# Tuning a nanobody against a NifU N-terminal domain

The target is a bacterial NIF system FeS cluster assembly protein containing a NifU N-terminal domain: MHDETSARTFAEHSQNFQEMVSRVERYGVLEKPDGYGKRVGDCGDTVELFLSVRGGQLQLVTFKVEGCTNTVACANTVSYLMEGRILSDAWQLTPENVIDFLETLGTDHHHCAELAVGAFYNALADYNRRQLEPWKKPYPQR

The starting binder is a nanobody: DVQLVESGGGLVQPGGSLRLSCAASESNIIFDTMAWYRQGPGEQRELVAVIGPRDETDYADSVKGRFTISRDNAKNMVYLLMSNLRPEDTAVYYCNRAKHEPWGQGTQVTVSS

Here is the predicted structure of the unmutated complex.
Amino acid sequence: MHDETSARTFAEHSQNFQEMVSRVERYGVLEKPDGYGKRVGDCGDTVELFLSVRGGQLQLVTFKVEGCTNTVACANTVSYLMEGRILSDAWQLTPENVIDFLETLGTDHHHCAELAVGAFYNALADYNRRQLEPWKKPYPQR
Amino acid sequence: DVQLVESGGGLVQPGGSLRLSCAASESNIIFDTMAWYRQGPGEQRELVAVIGPRDETDYADSVKGRFTISRDNAKNMVYLLMSNLRPEDTAVYYCNRAKHEPWGQGTQVTVSS
């Protein structure tokens, strides 16, 4: 064992981290999302986020990850923190919020938080673009 | 950095109620785990109540059933509703992020007949 002090076992991680690695209820595609976002990291990790919005609130945030368990934990954290939020609050999410929630995400994996939050911003931006199209609906024009 | 200001303390009779407020400025606290702590005369600071980002709450045994922590994200505020106050609740009360240092000025609660 060359450098056993540089890695944590699952049991040494925070309770929040353990939950976000294990949580499966929000993994998956939404077929008709109100907003979709994808981001690919320098290492090739990929995060996709799918939004369901009702009444100006995020009703459901699901995701897919191609990458390590740390990236899964970060995407799950975004989903967890954002579910139920009004959109103005959702835009305030930062990678530091994800890192702080997980507590024990290694510093060499902070880029996973940036990736997940970036994909989320892309999904919010996509939602906004879709909303602009509905305001141009052909309804009685004078 | 976030700035946290505690308020709402005062002198109250045993059995009385108070609501403490924690106002955040400079940055929001809406995704943070927030907590109330207290330090009585000659005592160590102790955790009183905690509220998570999805409003998950937990309490010290000594205050369970009497105190309620809550948050108002629109106002960037955290509250502690204290009921059925006892002399042993006399302390300076502090609001903080679970991991944030340093401590603010706090707000004094004095329970005295």
């Amino acid at each position: 064992m060359h450098d056993e002090t540089s890695a944590r076992t699952f049991a040494e991680h925070s309770q929040n981290f353990q939950e976000m690695v294990s949580r499966v209820e929000r993994y998956g595609v939404l077929e008709k999302p109100d907003g979709y976002g994808k981001r690919v990291g320098d290492c090739g990790d990929t995060v996709e986020l799918f939004l369901s919005v009702r009444g100006g609130q995020l009703q459901l945030v699901t995701f897919k990850v191609e990458g390590c368990t740390n990236t899964v934990a970060c995407a799950n954290t975004v989903s967890y923190l954002m579910e139920g939020r009004i959109l103005s609050d959702a835009w305030q999410l930062t990678p530091e919020n994800v890192i702080d929630f997980l507590e024990t995400l290694g510093t060499d994996h902070h880029h996973c938080a940036e990736l997940a939050v970036g994909a989320f911003y892309n999904a919010l931006a996509d939602y906004n673009r879709r909303q602009l199209e509905p305001w141009k609906k052909p309804y009685p024009q004078r | 950095d976030v700035q946290l200001v505690e308020s709402g303390g005062g002198l109250v009779q045993p059995g009385g109620s108070l609501r403490l407020s924690c106002a955040a400025s400079e940055s929001n606290i809406i995704f943070d785990t927030m907590a109330w702590y207290r330090q009585g005369p000659g005592e160590q600071r102790e955790l009183v109540a905690v509220i998570g980002p999805r409003d998950e709450t937990d309490y010290a045994d000594s205050v369970k059933g009497r105190f309620t922590i809550s948050r108002d994200n629109a106002k960037n505020m955290v509250y502690l509703l204290m009921s059925n106050l006892r002399p042993e609740d006399t302390a300076v009360y502090y609001c903080n992020r679970a991991k944030h240092e340093p401590w603010g000025q706090g707000t004094q609660v004095t329970v005295s007949s």

The site is largely helical, mixing the target's hydrophobic Tyr80, Leu81, Met82, Leu93 and Phe101 with its acidic Asp89, Glu96, Asp100 and Glu103. Numbering is sequential along each chain. All structures and binding outcomes here are computed, not measured.

## 1. Ile30→Val/Glu56→Val

In binder CDR1, Ile30 touches target Asp89 and makes a backbone hydrogen bond to target Arg85; in CDR2, Glu56 hydrogen-bonds to target Tyr80. Does placing valine at both gain or lose predicted affinity?

It loses heavily, and no reliable pose emerges. The start remains the running best.

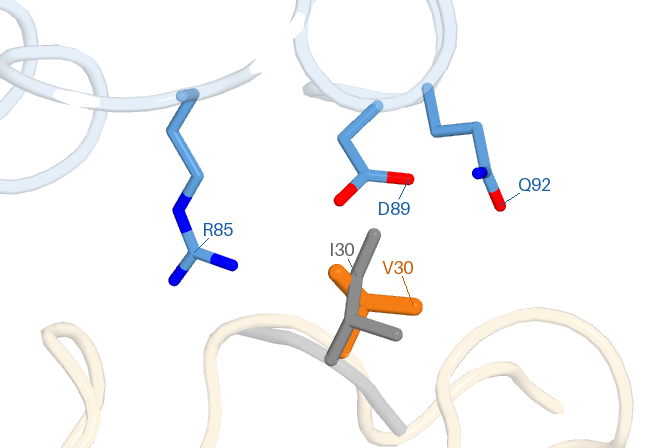
Ile30→Val near target Arg85, Asp89 and Gln92, with the old side chain gray, the new orange and target residues blue. Throughout, dashed lines are the polar contacts of just the one model drawn; the text follows the consensus of the predictions, so the two can differ.

## 2. Phe31→Tyr/Arg54→Gln

Binder Phe31 nestles among target Met82, Arg85, Gln92, Leu93 and Asn97, while binder Arg54 leans on target Tyr80 and hydrogen-bonds to its backbone. Which binds more strongly, variant or running best?

The running best, by a wide predicted margin. The variant's placement is uncertain, leaving the cause open.

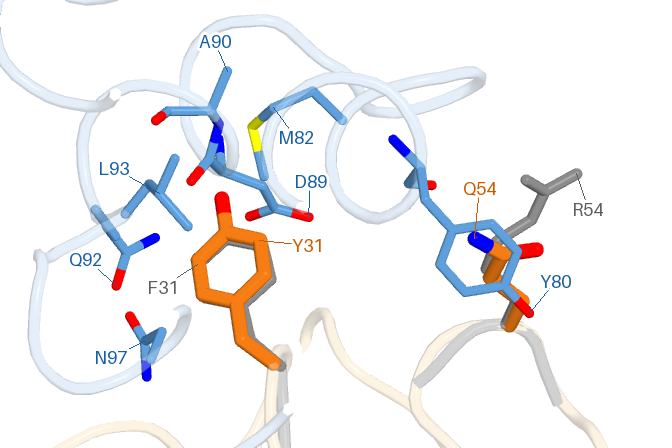
Phe31→Tyr/Arg54→Gln overlaid on the earlier pose, near target Tyr80, Met82 and Leu93.

## 3. Ile30→Tyr/Glu56→Val

The binder's isoleucine beside target Asp89 becomes aromatic, and its glutamate bonded to target Tyr80 becomes valine. Is this neutral for binding?

No, it is predicted to be very harmful, with no dependable pose. Glu56→Val, shared with step 1, is a suspect but is never tested alone.

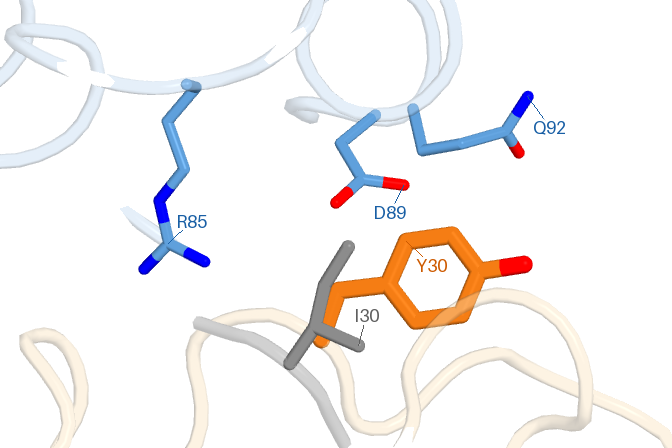
Ile30→Tyr near target Arg85, Asp89 and Gln92.

## 4. Phe31→Ile/Asp32→Glu

Binder Phe31 covers target Met82 and Leu93, and binder Asp32 sits near the like-charged target Asp100. Does the variant gain or lose affinity?

Predicted affinity falls sharply, and the pose is unresolved. Isoleucine may fill the ring's space poorly, while glutamate keeps the negative charge.

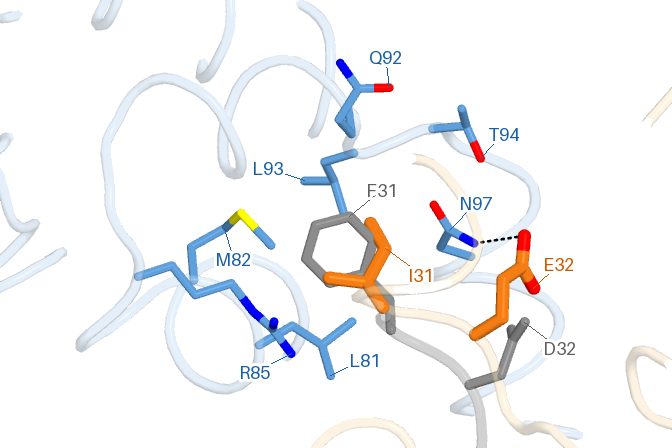
Phe31→Ile/Asp32→Glu near target Met82, Leu93 and Asn97.

## 5. Ile30→Gln/Arg54→Ile

Binder Ile30, against target Asp89, turns polar; binder Arg54, against target Tyr80, turns hydrophobic. How does this rank against the running best?

Far lower in predicted binding, without a trustworthy pose. One possible cost is that isoleucine's side chain cannot hydrogen-bond to the target backbone.

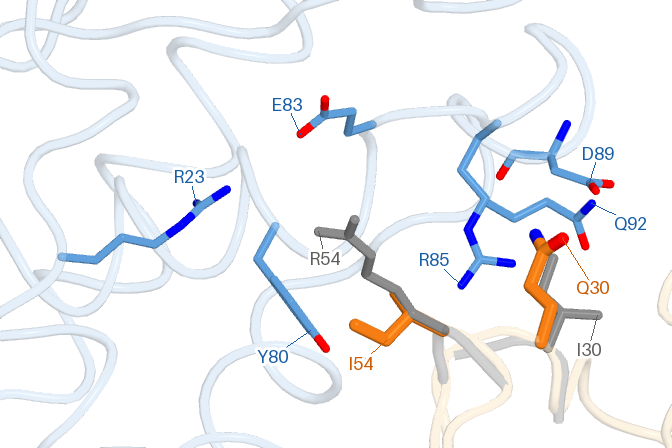
Ile30→Gln/Arg54→Ile overlaid on the earlier pose, near target Tyr80 and Asp89.

## 6. Arg54→Lys/Ala98→Tyr/His100→Lys

Binder Arg54 holds target Tyr80 close to the like-charged target Arg23. In CDR3, Ala98 and His100 have no lasting contacts. Are these substitutions neutral?

No, they are predicted to help, and all three enter the running best. Binder Lys54 hydrogen-bonds to the backbones of target Tyr80 and Glu83 and rests against target Tyr80 and Leu81. Binder Lys100 forms a salt bridge with target Asp100, while binder Tyr98 only grazes target Glu103.

In CDR1, Phe31 reaches target Asp89 and Asp32 hydrogen-bonds to target Asn97, though binder Ile30 loses its backbone bond. Better charge matching plausibly contributes, but no substitution can take sole credit.

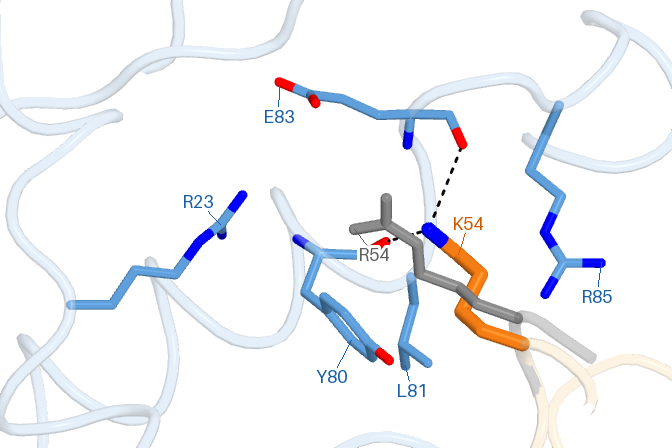
Arg54→Lys near target Arg23, Tyr80, Leu81 and Glu83.

## 7. Phe31→Ile/Lys54→Thr/Tyr98→Arg

These replace the binder's ring on target Met82, its lysine on target Tyr80 and its tyrosine near target Glu103. Does predicted affinity rise or fall?

It falls steeply, with no convincing pose. The shorter side chains at binder positions 31 and 54 may fit their sites poorly.

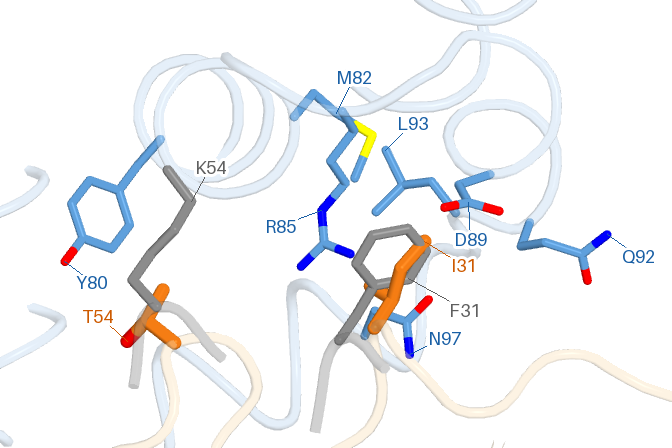
Phe31→Ile/Lys54→Thr near target Tyr80, Met82 and Leu93.

## 8. Pro53→Ile/Tyr98→Arg/Lys100→Thr

Binder Pro53 lies against target Leu81 and Phe101, with a backbone hydrogen bond to target Arg85. Binder Tyr98 skims target Glu103, and binder Lys100 pairs with target Asp100. Which design binds more strongly?

The running best is predicted to. Binder Ile53 keeps proline's contacts, and Arg98 takes over the salt bridge that Thr100 cannot make. However, CDR1 contacts shift from target Asp89 toward target Gln92 and Asn97, which may explain the loss.

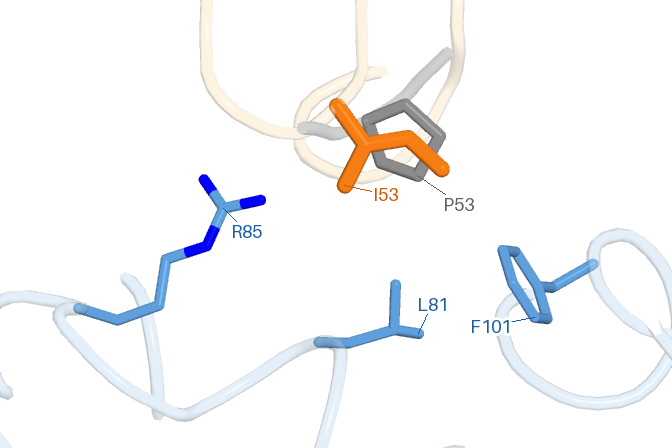
Pro53→Ile near target Leu81, Arg85 and Phe101.

## 9. Phe31→Gln/Pro53→Ala

Binder Phe31 meets target Met82 and Leu93; binder Pro53 meets target Leu81 and Phe101. Is replacing both neutral?

No, predicted binding suffers badly and the pose is uncertain. A polar glutamine and a small alanine probably cover these hydrophobic patches less well.

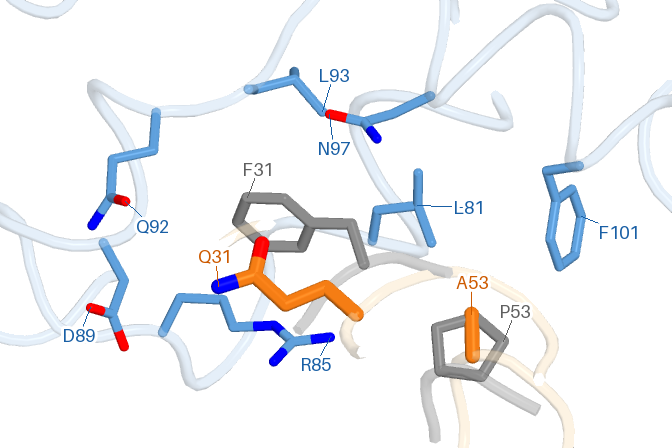
Phe31→Gln/Pro53→Ala overlaid on the earlier pose, near target Leu81, Leu93 and Phe101.

## 10. Phe31→Tyr/Asp32→Leu/Lys54→Tyr

Binder Phe31 sits on target Met82, while binder Asp32 and Lys54 hydrogen-bond to target Asn97 and the target backbone, respectively. Is affinity gained or lost?

Much predicted affinity is lost, and no credible pose remains. As in step 2, a hydroxyl at binder position 31 may fit badly, though the other substitutions could be responsible.

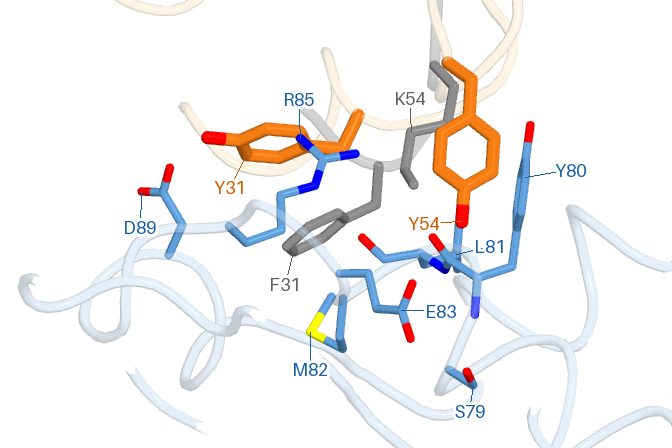
Phe31→Tyr/Lys54→Tyr overlaid on the earlier pose, near target Tyr80, Met82 and Glu83.

## 11. Ile30→Val/Asp32→Glu

Binder Ile30, touching target Asp89, loses a carbon; binder Asp32, bonded to target Asn97, gains one. Does the variant or the running best rank higher?

The running best is predicted to bind more strongly. Both contacts disappear: binder Val30 merely brushes target Arg85, and binder Glu32 stays near the like-charged target Asp100. Even conservative substitutions can apparently spoil the fit.

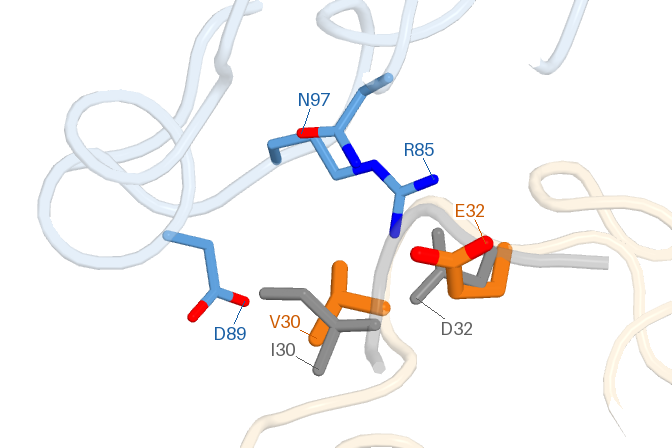
Ile30→Val/Asp32→Glu near target Arg85, Asp89 and Asn97.

## 12. Phe31→His/Tyr98→Arg

The binder's ring on target Met82 and Leu93 becomes polar, and its tyrosine beside target Glu103 gives way to a cation. Is that neutral?

No, it weakens predicted binding. Binder His31 keeps the ring's contacts and hydrogen-bonds to the backbone of target Asp89. Binder Arg98 gains a salt bridge to target Glu103, but binder Lys99 loses its own. Trading bridges probably adds little, and burying a polar ring may be costly.

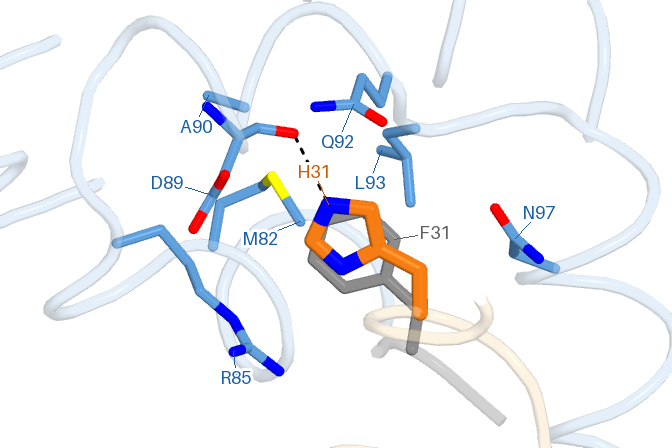
Phe31→His near target Met82, Asp89 and Leu93.

## 13. Lys54→Leu/Glu56→Ile

Binder Lys54 bonds to the backbones of target Tyr80 and Glu83; binder Glu56 now lightly touches target Tyr80 and Phe101. Do hydrophobic replacements raise or lower predicted affinity?

They lower it greatly. Binder Leu54 retains only packing against target Tyr80, and binder Ile56 makes no lasting contact. The missing hydrogen bonds are a likely cost.

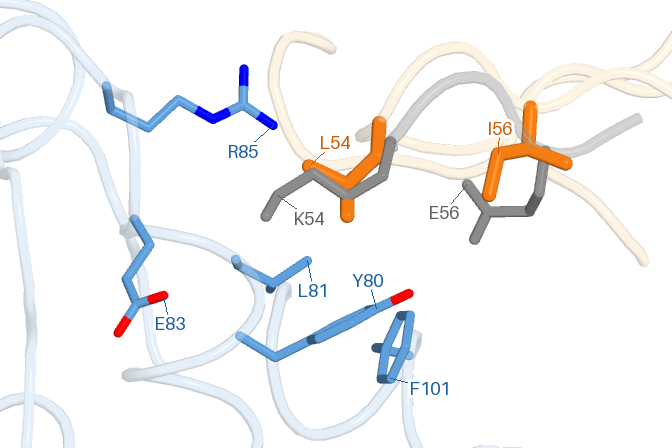
Lys54→Leu/Glu56→Ile near target Tyr80, Glu83 and Phe101.

## 14. Asn28→Pro/Asp32→Asn

Binder Asn28 hydrogen-bonds to target Gln92, and binder Asp32 to target Asn97, near target Asp100. Which binds more strongly, variant or running best?

The variant is predicted to, and becomes the running best. Binder Pro28 rests on target Gln92, binder Asn32 grazes target Asn97 and Asp100, and binder Arg97 gains a salt bridge with target Glu96. Reduced repulsion, a stiffer loop or both may outweigh the lost hydrogen bonds.

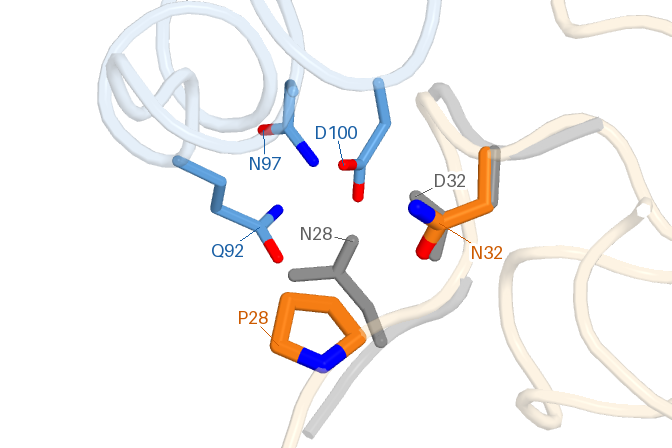
Asn28→Pro/Asp32→Asn near target Gln92, Asn97 and Asp100.

## 15. Pro28→Glu/Phe31→Lys/Tyr98→Leu

Binder Pro28 contacts target Gln92, binder Phe31 covers target Leu93, and binder Tyr98 skims target Glu103. Are these substitutions neutral?

No, they are predicted to be severely detrimental, leaving no reliable pose. A charge at binder position 31 probably suits its partly hydrophobic surroundings poorly.

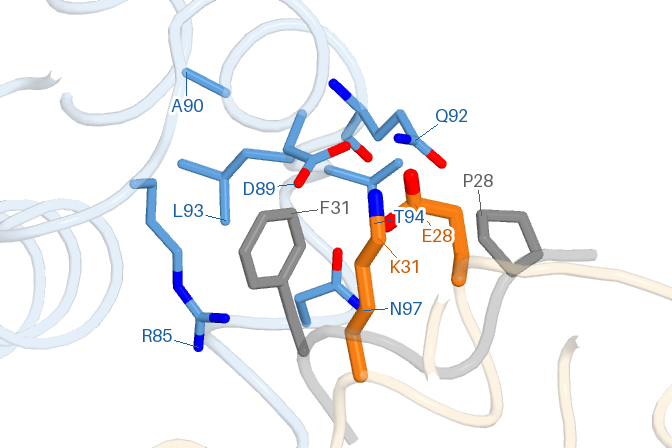
Pro28→Glu/Phe31→Lys overlaid on the earlier pose, near target Asp89, Gln92 and Leu93.

## 16. Phe31→Ile/Tyr98→Val

Binder Phe31 reaches target Arg85 and Asp89 as well as the hydrophobic patch, while binder Tyr98 borders target Glu103. Does replacing both rings gain or lose affinity?

The predicted loss is large. Binder Ile31 still meets target Met82, Gln92, Leu93 and Asn97 but misses target Arg85 and Asp89. Binder Val98 has no stable partner, and binder Arg97 loses its salt bridge. Isoleucine seems to lack the ring's reach, although its effect is not isolated.

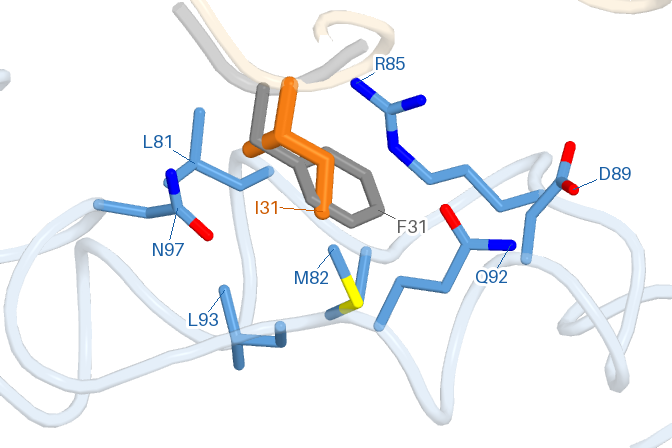
Phe31→Ile near target Met82, Arg85, Asp89 and Leu93.

## What the target wants

The overall best combines steps 6 and 14 and is predicted to bind far better than the start, with a confidently modelled interface: DVQLVESGGGLVQPGGSLRLSCAASESPIIFNTMAWYRQGPGEQRELVAVIGPKDETDYADSVKGRFTISRDNAKNMVYLLMSNLRPEDTAVYYCNRYKKEPWGQGTQVTVSS

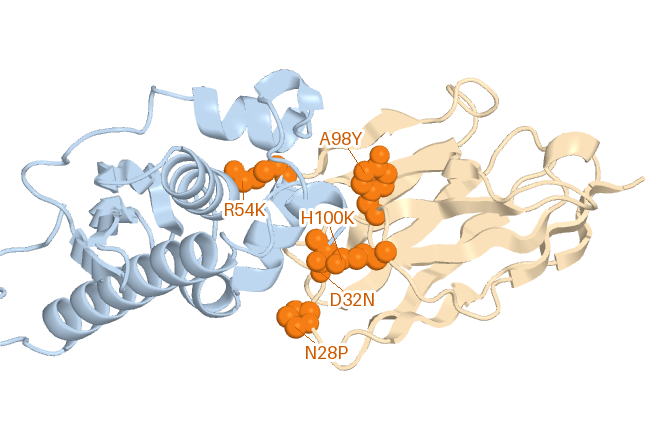
The final complex, with the target pale blue, the binder pale orange and side chains that differ from the start as orange spheres.

The predictions favor a hydrophobic center: binder Phe31 on target Met82 and Leu93, and binder Pro53 on target Leu81 and Phe101. Alongside, binder Pro28 and Ile30 rest against target Gln92 and Asp89, and binder Lys54 hydrogen-bonds to the target backbone.

They also favor an uncharged Asn32 in the binder and a positive CDR3, whose Arg97, Lys99 and Lys100 pair with target Glu96, Glu103 and Asp100, respectively.

Because substitutions come in groups, advice on single positions is inference. Still, the predictions argue against replacing binder Phe31, Ile30 or Pro53, and against hydrophobic side chains at binder positions 54 and 56.